# Exploring an antibody interface on STARD5

On bovine StAR-related lipid transfer protein 5 (STARD5), the N-terminal helix and neighbouring loops form a surface of small hydrophobic side chains mixed with polar and charged ones. An antibody Fv covers this patch, and each candidate below mutates the baseline, the best design so far. All structures and binding effects are computed estimates that still need experimental confirmation.

Target: MDLATAAQVSEAVAEKMLQYRRDKSGWKICREGNGVSVSWRPSVEFPGNLYKGEGIVNGTPEQVWDCVKPLAGTLRAQWDENVNSFEIIESLTDTLLFSRTTTPSAVMKLISPRDFVDLILVRTYEDGTISSNAANVEHPSCPPNPAYVRGFNHPCGCFCEPLPGEPNKTSLVTFFQTDLSGYLPQSVVDSFFPRSMAGFYANLEKAVKKFFG

Starting Fv: VH: QVQLQESGPGLVRPSQTLSLTCTVSGYSISSGYSWSWVRQPPGRGLEWIGYIYYRGSTTYNPSLKSRVTMLRDTSKNQFSLRLSSVTAADTAVYYCARLEVTLYNTVYFDYWGQGSLVTVSS VL: DIQMTQSPSSLSASVGDRVTITCRASQDISSYLNWYQQKPGKAPKLLIYRASSLESGVPSRFSGSGSGTDFTFTISSLQPEDIATYYCQQSYSTPYTFGQGTKVEIK

Folding the sequences together gives this model.
């Protein structure tokens, strides 16, 4: 996929992410505690849910971004329990790239390992916010691999936002709508994502302290 | 309803500039999508010429890039094609089309004009 | 540039027949292939995108399959209104390129 095509399709994903960030209606809280909330609504992209995580992380926006960024030099795979590996397959620019992410087994091995191939765009905003914007893509270098169930990410990512007057705190808003594929009970899927998202924020807090504390 | 309509001269002399306009109704060309030109010589297949992105950047087929300019007039909701130094090989039906961009990293042409035959002849 | 080769260049079939058209890309394009129908004197119409996804309002007798370099378009039961030329088009990389077309006629 050339730069012109990838730029167009990734911009469409980023605009959809902005729509999710700005839409305050239709969200149902499913988990809340320790300064973190997880909300959901039905996805319009597939027969599943769109999840939103919201939380304040103790760290500068730069420190938090270094832990979550889907770019070269990320710390993400060192602390995130749901990321076994993160591989950059091809970089078109410093902020537009193809990645393959693998996940471990989960829920007492009921969810076998997945891999995800995504096109990723990173945007910067005038207020200092940085967003990651990702969705499923196919890449000739990453055909289906029988060791993994190929998952499917619908538009997802995060907004890493400075807090005015609080330089050592960061607002992190995450969006997640993933088809795990395969034959999984819906009750398992519906319990897994909210718990994993809450765990992500807890582990991120520890990671920021470990790497920058 | 999105509709696209080509307009312009049907006859152009060799070495002159071919100029066509696409008028769009039912959607603002500055609000989304890419706006494209595709041509079809008589009895032959389709050739993509280029597009203009809703934010204004352009991408052209390298085979035509030295002779092609695309512009837009957002106040009239129109985008245009200019092809310089034409020859008989540029005789074709010219279509304007909207390039749809999906959230699954895929593009295709979803709305097309009816086409305008442009003949290059002395 | 990615070259797209369709086969056959033309065919004749009876109403109710199964029709199959193939398209081959000169390089791996994953599933980034679309199929269009063009009736005489009309603009092309999208039928299938991303190799196998049916566009809204398109009859279910149309289908597509394949990935990589080899793709297939099928009309499960040919109807009189399906007389047209069919084009594949890769959307993997610019310049977006089309196959040469397959003309479908009724016997």
């Amino acid at each position: 996929m050339d730069l012109a095509t990838a730029a167009q399709v990734s911009e469409a994903v980023a605009e959809k992410m902005l729509q999710y960030r700005r839409d305050k209606s239709g969200w149902k809280i499913c988990r809340e505690g320790n300064g973190v909330s997880v909300s959901w609504r039905p996805s319009v992209e597939f027969p599943g849910n769109l999840y939103k995580g919201e939380g304040i992380v103790n760290g500068t926006p730069e420190q938090v971004w270094d832990c979550v960024k889907p770019l070269a030099g990320t710390l993400r795979a060192q602390w995130d329990e749901n990321v076994n590996s993160f591989e950059i397959i091809e970089s078109l620019t410093d902020t537009l790239l193809f990645s393959r992410t693998t996940t471990p087994s989960a829920v007492m091995k009921l969810i076998s390992p997945r891999d995800f191939v995504d096109l990723i765009l990173v945007r910067t905003y005038e207020d200092g916010t940085i967003s990651s914007n990702a969705a499923n893509v196919e890449h000739p270098s990453c055909p289906p691999n029988p060791a993994y169930v190929r998952g499917f990410n619908h538009p997802c990512g995060c907004f890493c936002e400075p807090l005015p007057g609080e330089p050592n705190k960061t607002s992190l808003v995450t969006f997640f709508q993933t088809d795990l594929s395969g034959y999984l009970p819906q009750s398992v899927v519906d319990s897994f994502f909210p718990r994993s998202m809450a765990g992500f924020y807890a582990n991120l807090e520890k990671a920021v302290k470990k790497f920058f504390g | 309803q999105v509709q696209l309509q080509e307009s312009g001269p049907g006859l152009v002399r060799p070495s002159q500039t071919l100029s066509l306009t696409c008028t769009v109704s039912g959607y603002s060309i500055s609000s989304g999508y890419s706006w494209s030109w595709v041509r079809q010589p008589p009895g032959r297949g389709l050739e993509w010429i280029g597009y203009i992105y809703y934010r204004g950047s352009t991408t052209y087929n390298p085979s035509l890039k030295s002779r092609v300019t695309m512009l837009r007039d957002t106040s009239k909701n129109q985008f245009s094609l200019r092809l310089s130094s034409v020859t008989a090989a540029d005789t074709a039906v010219y279509y304007c089309a909207r390039l749809e961009v999906t959230l699954y990293n895929t593009v295709y042409f979803d709305y097309w004009g009816q086409g305008s035959l442009v003949t290059v002849s002395s | 540039d990615i070259q797209m080769t369709q086969s056959p260049s033309s065919l004749s079939a009876s109403v109710g027949d199964r029709v199959t058209i193939t398209c081959r890309a000169s390089q791996d394009i994953s599933s980034y292939l679309n199929w269009y129908q063009q009736k005489p004197g009309k603009a092309p119409k999208l039928l299938i995108y991303r190799a196998s996804s049916l566009e809204s309002g398109v009859p279910s007798r149309f289908s597509g399959s394949g990935s990589g370099t080899d793709f297939t378009f099928t009309i499960s039961s040919l109807q009189p209104e399906d007389i047209a030329t069919y084009y594949c088009q890769q959307s993997y990389s610019t310049p977006y390129t089309f196959g040469q077309g397959t003309k479908v006629e009724i016997k």

Numbering is sequential within each chain. Initially, the heavy chain lies along target Gln8 to Lys16 and reaches His154, while the light chain meets target Met1, Asp2, Thr5, Glu138 and Pro140.

## Heavy Asn105Gln + light Ser31Arg

Problem: Heavy Asn105 touches target Val9, Leu119 and Val137 and hydrogen-bonds to the Ala135 and Asn136 backbone. Light Ser31 hydrogen-bonds to target Glu138. What do longer side chains do?

Solution: The pair is predicted to be neutral, so the baseline stays. Light Arg31 forms a salt bridge with Glu138, but heavy Gln105 loses the backbone bonds and heavy Arg55 loses its bridge to target Glu15. Gains and losses may cancel.

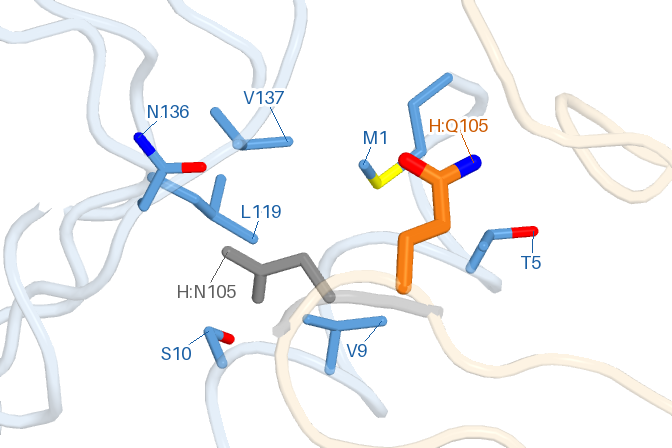
Heavy Asn105Gln near target Met1, Thr5 and Val9, with the old side chain gray, the new one orange and target residues blue. Throughout, dashed lines are the polar contacts of just the one model drawn; the text goes by what most predictions agree on, which may be fewer bonds.

## Heavy Leu99Phe + Asn105Gly

Problem: Heavy Leu99 grazes target Gln8, while Asn105 sits against target Val9, Leu119 and Val137. What if the first grows and the second loses its side chain?

Solution: This candidate outperforms in silico and becomes the baseline. Both new residues make only faint contact, but heavy Tyr104 now rests against target Ala135 and Asn136. Glycine may let the loop settle, although neither mutation is tested alone.

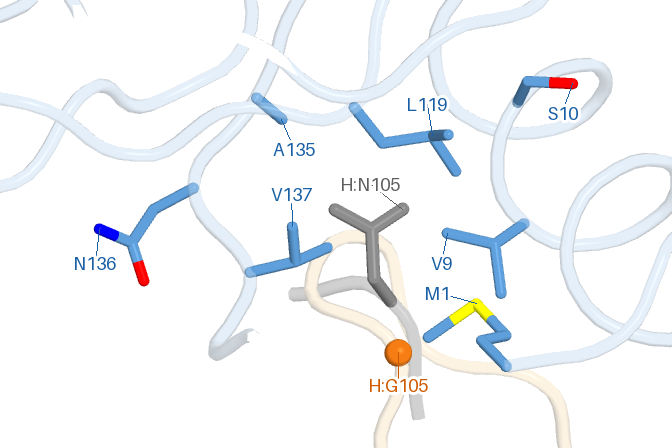
Heavy Asn105Gly beside target Val9, Ala135, Asn136 and Val137.

## Heavy Ser34Tyr + light Tyr32Lys

Problem: Heavy Ser34 hydrogen-bonds to target Gln8. Light Tyr32 lies against target Met1 and Glu138, bonding to the latter's backbone. How do tyrosine and lysine compare?

Solution: By the model, this candidate is far less likely to bind, and it is dropped. No reliable pose emerges to explain why. Crowding at Gln8 and loss of aromatic packing are both plausible.

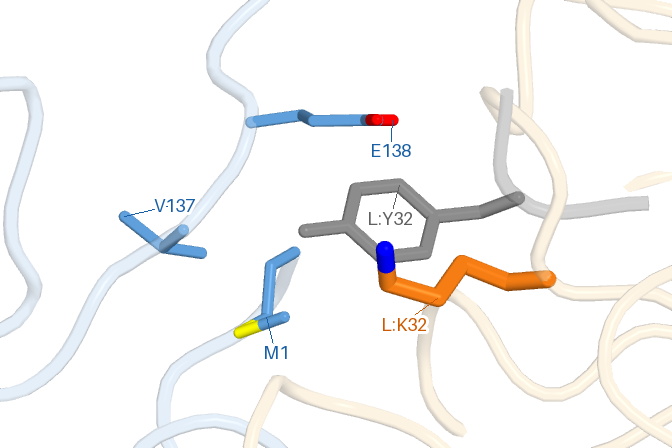
Light Tyr32Lys with target Met1, Val137 and Glu138.

## Heavy Ile29Phe + Glu100Thr

Problem: Neither heavy Ile29 nor Glu100 consistently touches the target. Does adding a ring and removing a charge matter?

Solution: Affinity is expected to stay about the same, and the baseline is kept. The replacements also lack steady contacts, which probably explains the indifference.

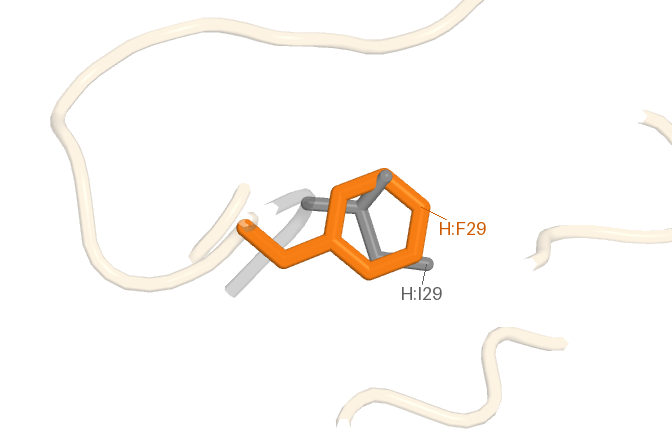
Heavy Ile29Phe, with no target residue near enough to draw.

## Light Tyr92Trp

Problem: Light Tyr92 contacts target Met1 and Pro140 and hydrogen-bonds to the Met1 backbone. What does a larger ring bring?

Solution: The mutation is predicted to be neutral and is not retained. Tryptophan adds packing against target His139 but gives up the hydrogen bond, apparently an even trade.

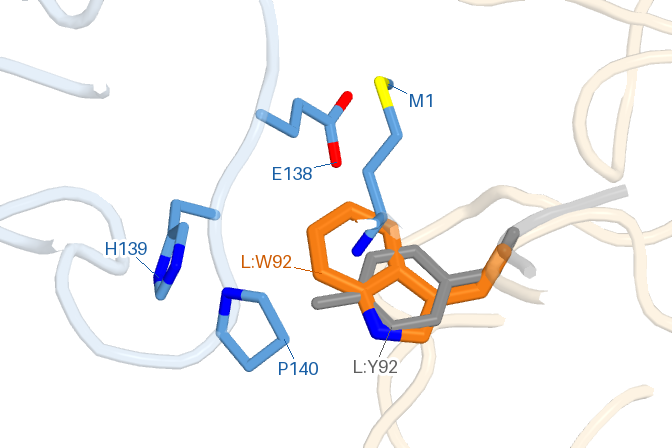
Light Tyr92Trp beside target Met1, His139 and Pro140.

## Heavy Glu100Gln + heavy Leu103Phe + light Ser91Thr

Problem: Heavy Leu103 nestles against target Ala12, Val13, Lys16 and Pro155, while heavy Glu100 and light Ser91 have no stable partners. How does changing all three play out?

Solution: The combination is expected to enhance affinity and becomes the baseline. Heavy Phe103 keeps leucine's contacts and reaches target Glu45, while light Thr91 brushes target Thr5. Broader packing or removal of the negative charge could contribute, but their effects are not separated.

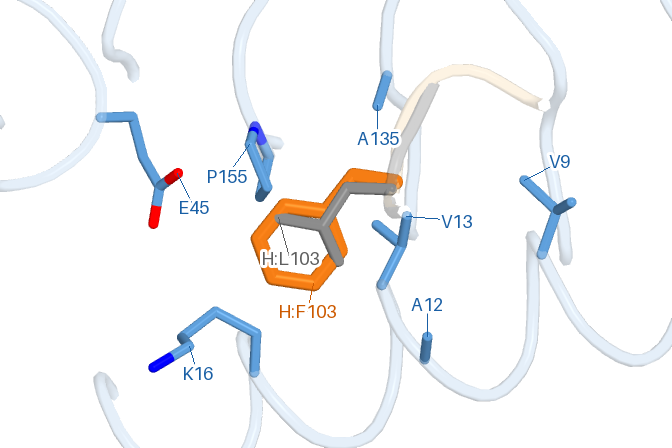
Heavy Leu103Phe among target Ala12, Val13, Lys16, Glu45 and Pro155.

## Light Thr91Ser

Problem: Light Thr91 only skims target Thr5. Does its methyl group matter?

Solution: The reversion matches the baseline in silico, so threonine stays. Serine skims Thr5 too, and the tie suggests that the preceding gain comes mainly from the heavy chain.

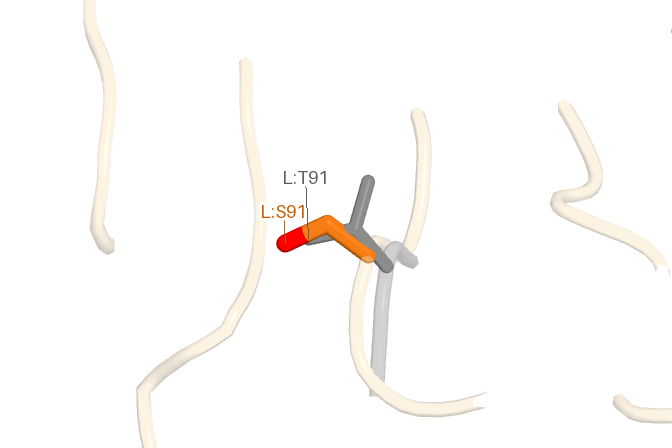
Light Thr91Ser, with no target residue within drawing distance.

## Heavy Tyr54His + Phe103Leu

Problem: Heavy Tyr54 has no steady contact, whereas Phe103 spans target Ala12, Val13, Lys16, Glu45 and Pro155. What happens when both shrink?

Solution: The pair is predicted to be strongly deleterious and is discarded. Heavy Leu103 misses Lys16 and Glu45, heavy His54 finds no partner, and light Ser93 lets go of target Asp2. These losses may contribute, without establishing a cause.

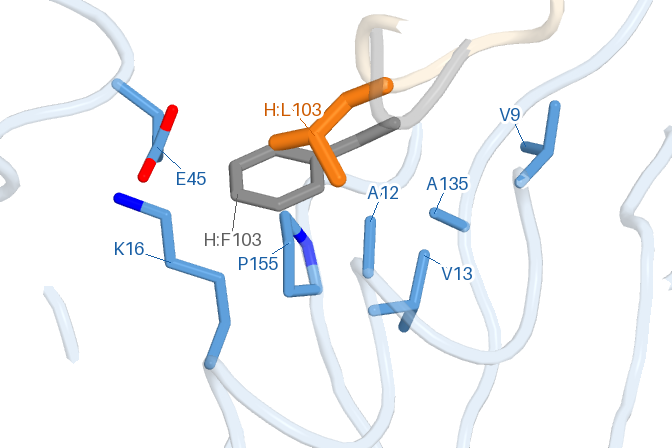
Heavy Phe103Leu with target Ala12, Val13, Lys16, Glu45 and Pro155.

## Heavy Tyr54His + Phe99Leu + Phe103Leu

Problem: The same two mutations now come with a reversion of heavy Phe99, which lightly touches target Gln8. How does this trio fare?

Solution: It is more likely to bind than the baseline, by the model, and replaces it. Heavy His54 and Leu99 make no steady contact, and Leu103 still misses target Lys16 and Glu45, so that loss alone cannot explain the previous result.

Only Phe99Leu separates the two candidates, making leucine much preferred in this background. Light Ser93 also keeps its hold on target Asp2. An indirect effect on loop shape or chain pairing is plausible.

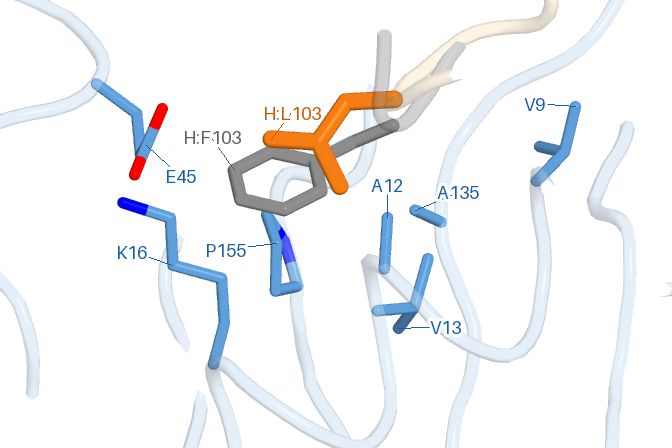
Heavy Phe103Leu near target Val9, Ala12, Val13 and Pro155.

## Heavy His54Tyr + Gln100Thr + Leu103Tyr

Problem: Heavy Leu103 covers target Ala12, Val13 and Pro155, while heavy His54 and Gln100 lack steady contacts. What do two tyrosines and a threonine change?

Solution: Predicted affinity hardly moves, and the baseline stands. Heavy Tyr103 adds target Lys16 and Glu45, and heavy Tyr54 grazes target Glu11. Reaching beyond the hydrophobic patch seems to offer little here.

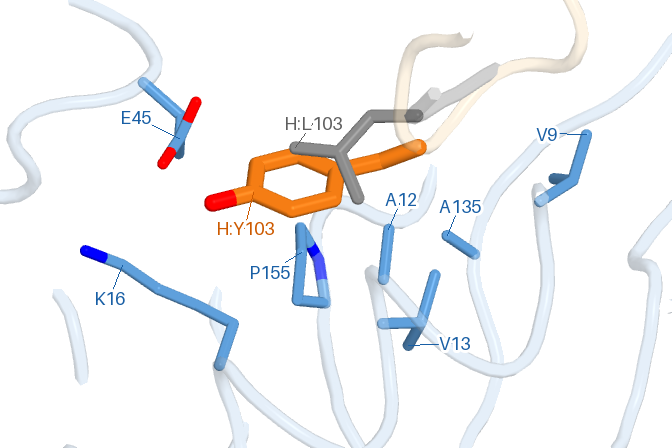
Heavy Leu103Tyr among target Ala12, Val13, Lys16, Glu45 and Pro155.

## Heavy Val107Ser + light Ser30His

Problem: Heavy Val107 has a glancing contact with target Thr5, and light Ser30 rests on target Glu138. What follows from serine and histidine in their places?

Solution: This candidate underperforms by a wide margin in silico and is rejected. Light His30 gains a hydrogen bond to Glu138, but heavy Tyr51 switches its bonding from target Gln8 to Asp2 and Thr5. Heavy Leu103 loses target Pro155, and light Asp28 loses target Pro140. The pose appears to shift, though either mutation could be responsible.

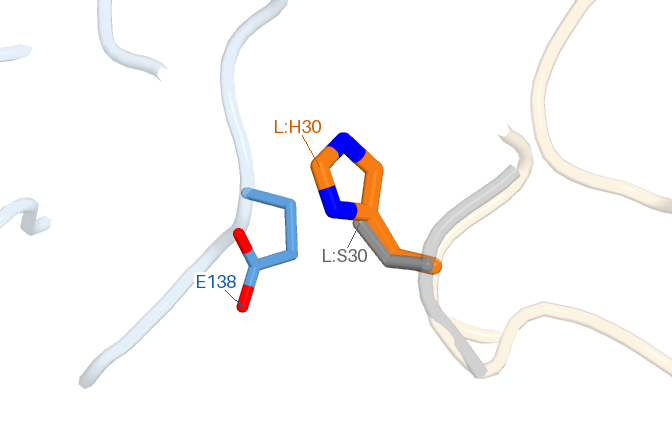
Light Ser30His beside target Glu138, with the old binder laid onto the new pose.

## Heavy His54Tyr + Gln100Thr + Leu103Met

Problem: Of these heavy residues, only Leu103 steadily engages the target, at Ala12, Val13 and Pro155. How does a combination with flexible methionine compare?

Solution: It is about as likely to bind, by the model, leaving the baseline unchanged. Heavy Met103 extends to target Lys16, while light Ser93 loses target Asp2, possibly offsetting any benefit.

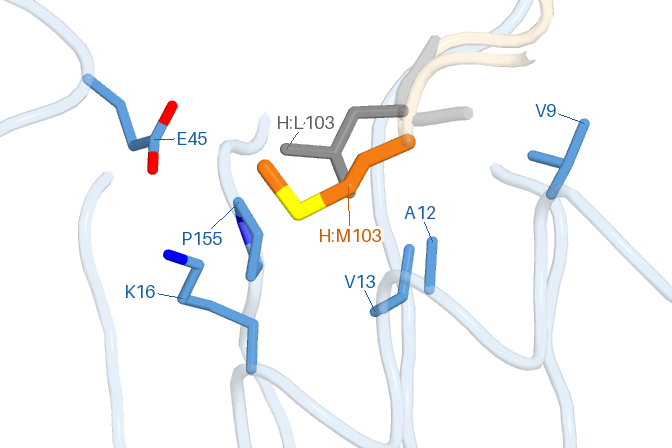
Heavy Leu103Met with target Ala12, Val13, Lys16 and Pro155.

## Heavy His54Tyr + heavy Gln100Arg + light Arg24Gln

Problem: None of the three original residues steadily contacts the target. What does adding a positive charge to the heavy chain and removing one from the light chain do, alongside tyrosine?

Solution: The set is expected to reduce affinity slightly and is left behind. Heavy Tyr54 brushes target Glu11, and the other two remain unengaged. The contacts do not explain the dip.

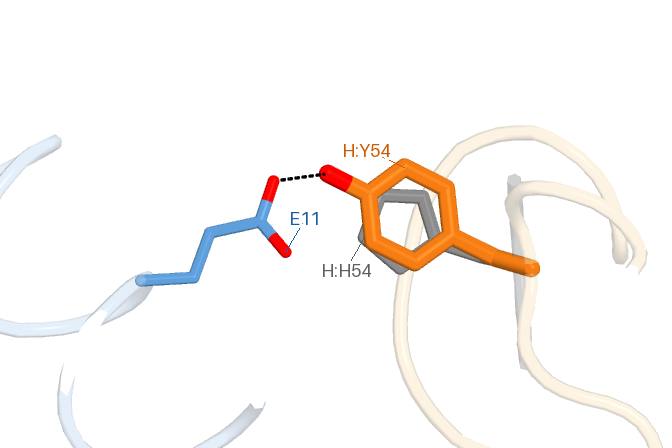
Heavy His54Tyr near target Glu11.

## Heavy His54Tyr + heavy Thr102Val + light Thr91Ser

Problem: Heavy Thr102 skims target Val9 and Ala12, light Thr91 skims target Thr5, and heavy His54 has no regular partner. Do these marginal positions matter?

Solution: The combination is predicted to be deleterious, so the baseline holds. Heavy Val102 makes no steady contact, and heavy Leu103 loses Ala12, although heavy Val101 gains Val9. Since light Thr91Ser is neutral earlier and heavy His54Tyr appears in neutral candidates, Thr102Val is the main suspect. The threonine hydroxyl may help shape the loop.

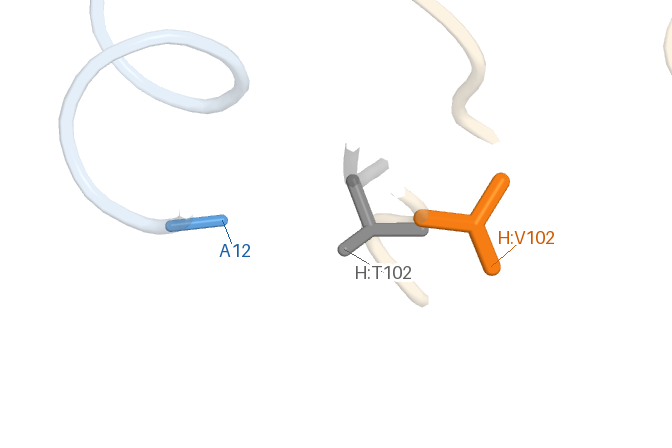
Heavy Thr102Val beside target Ala12.

## The resulting design

The best design is the baseline established by heavy Tyr54His + Phe99Leu + Phe103Leu, and it far outperforms the starting Fv in silico. After reversions, its net mutations are heavy Tyr54His + Glu100Gln + Asn105Gly and light Ser91Thr.

Final Fv: VH: QVQLQESGPGLVRPSQTLSLTCTVSGYSISSGYSWSWVRQPPGRGLEWIGYIYHRGSTTYNPSLKSRVTMLRDTSKNQFSLRLSSVTAADTAVYYCARLQVTLYGTVYFDYWGQGSLVTVSS VL: DIQMTQSPSSLSASVGDRVTITCRASQDISSYLNWYQQKPGKAPKLLIYRASSLESGVPSRFSGSGSGTDFTFTISSLQPEDIATYYCQQTYSTPYTFGQGTKVEIK

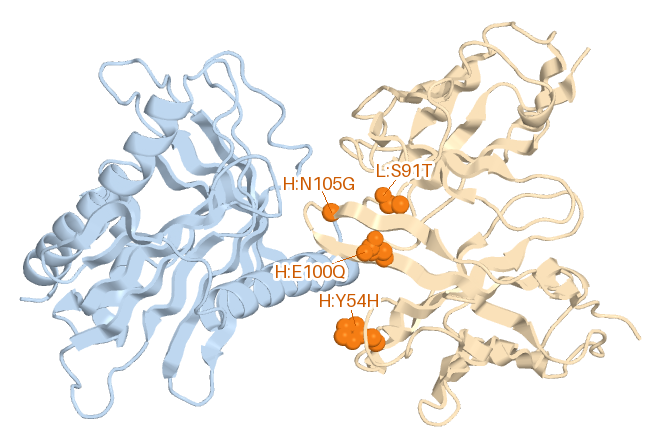
The final complex, with the target pale blue, the binder pale orange and side chains that differ from the start as orange spheres.

## What STARD5 wants from a binder

Along the helix, the predictions favor hydrogen-bonding partners for target Gln8 at heavy Ser34 and Tyr51. Heavy Tyr53 bonds to target Glu11, and positively charged heavy Arg55 pairs with target Glu11 and Glu15.

Heavy position 103 suits a sizeable hydrophobic side chain against target Ala12, Val13 and Pro155. Leucine suffices when heavy 99 is also leucine, and combinations with tyrosine or methionine do about as well. Aromatic heavy Tyr104 covers target Ala135, Asn136, Phe152, His154 and Pro155, perhaps helped by the adjacent glycine.

On the light chain, the favored arrangement surrounds target Glu138 with Ser30, Ser31, Tyr32 and Arg50. An aromatic at light 92 spans target Met1 and Pro140, small polar light Ser93 and Thr94 hold target Asp2, and light Tyr96 bonds to target Thr5.

The predictions argue most strongly against heavy Ser34Tyr + light Tyr32Lys, heavy Val107Ser + light Ser30His, and heavy Phe99 alongside His54 and Leu103. They also suggest keeping heavy Thr102, because residues with little direct contact may still position those that carry the interface.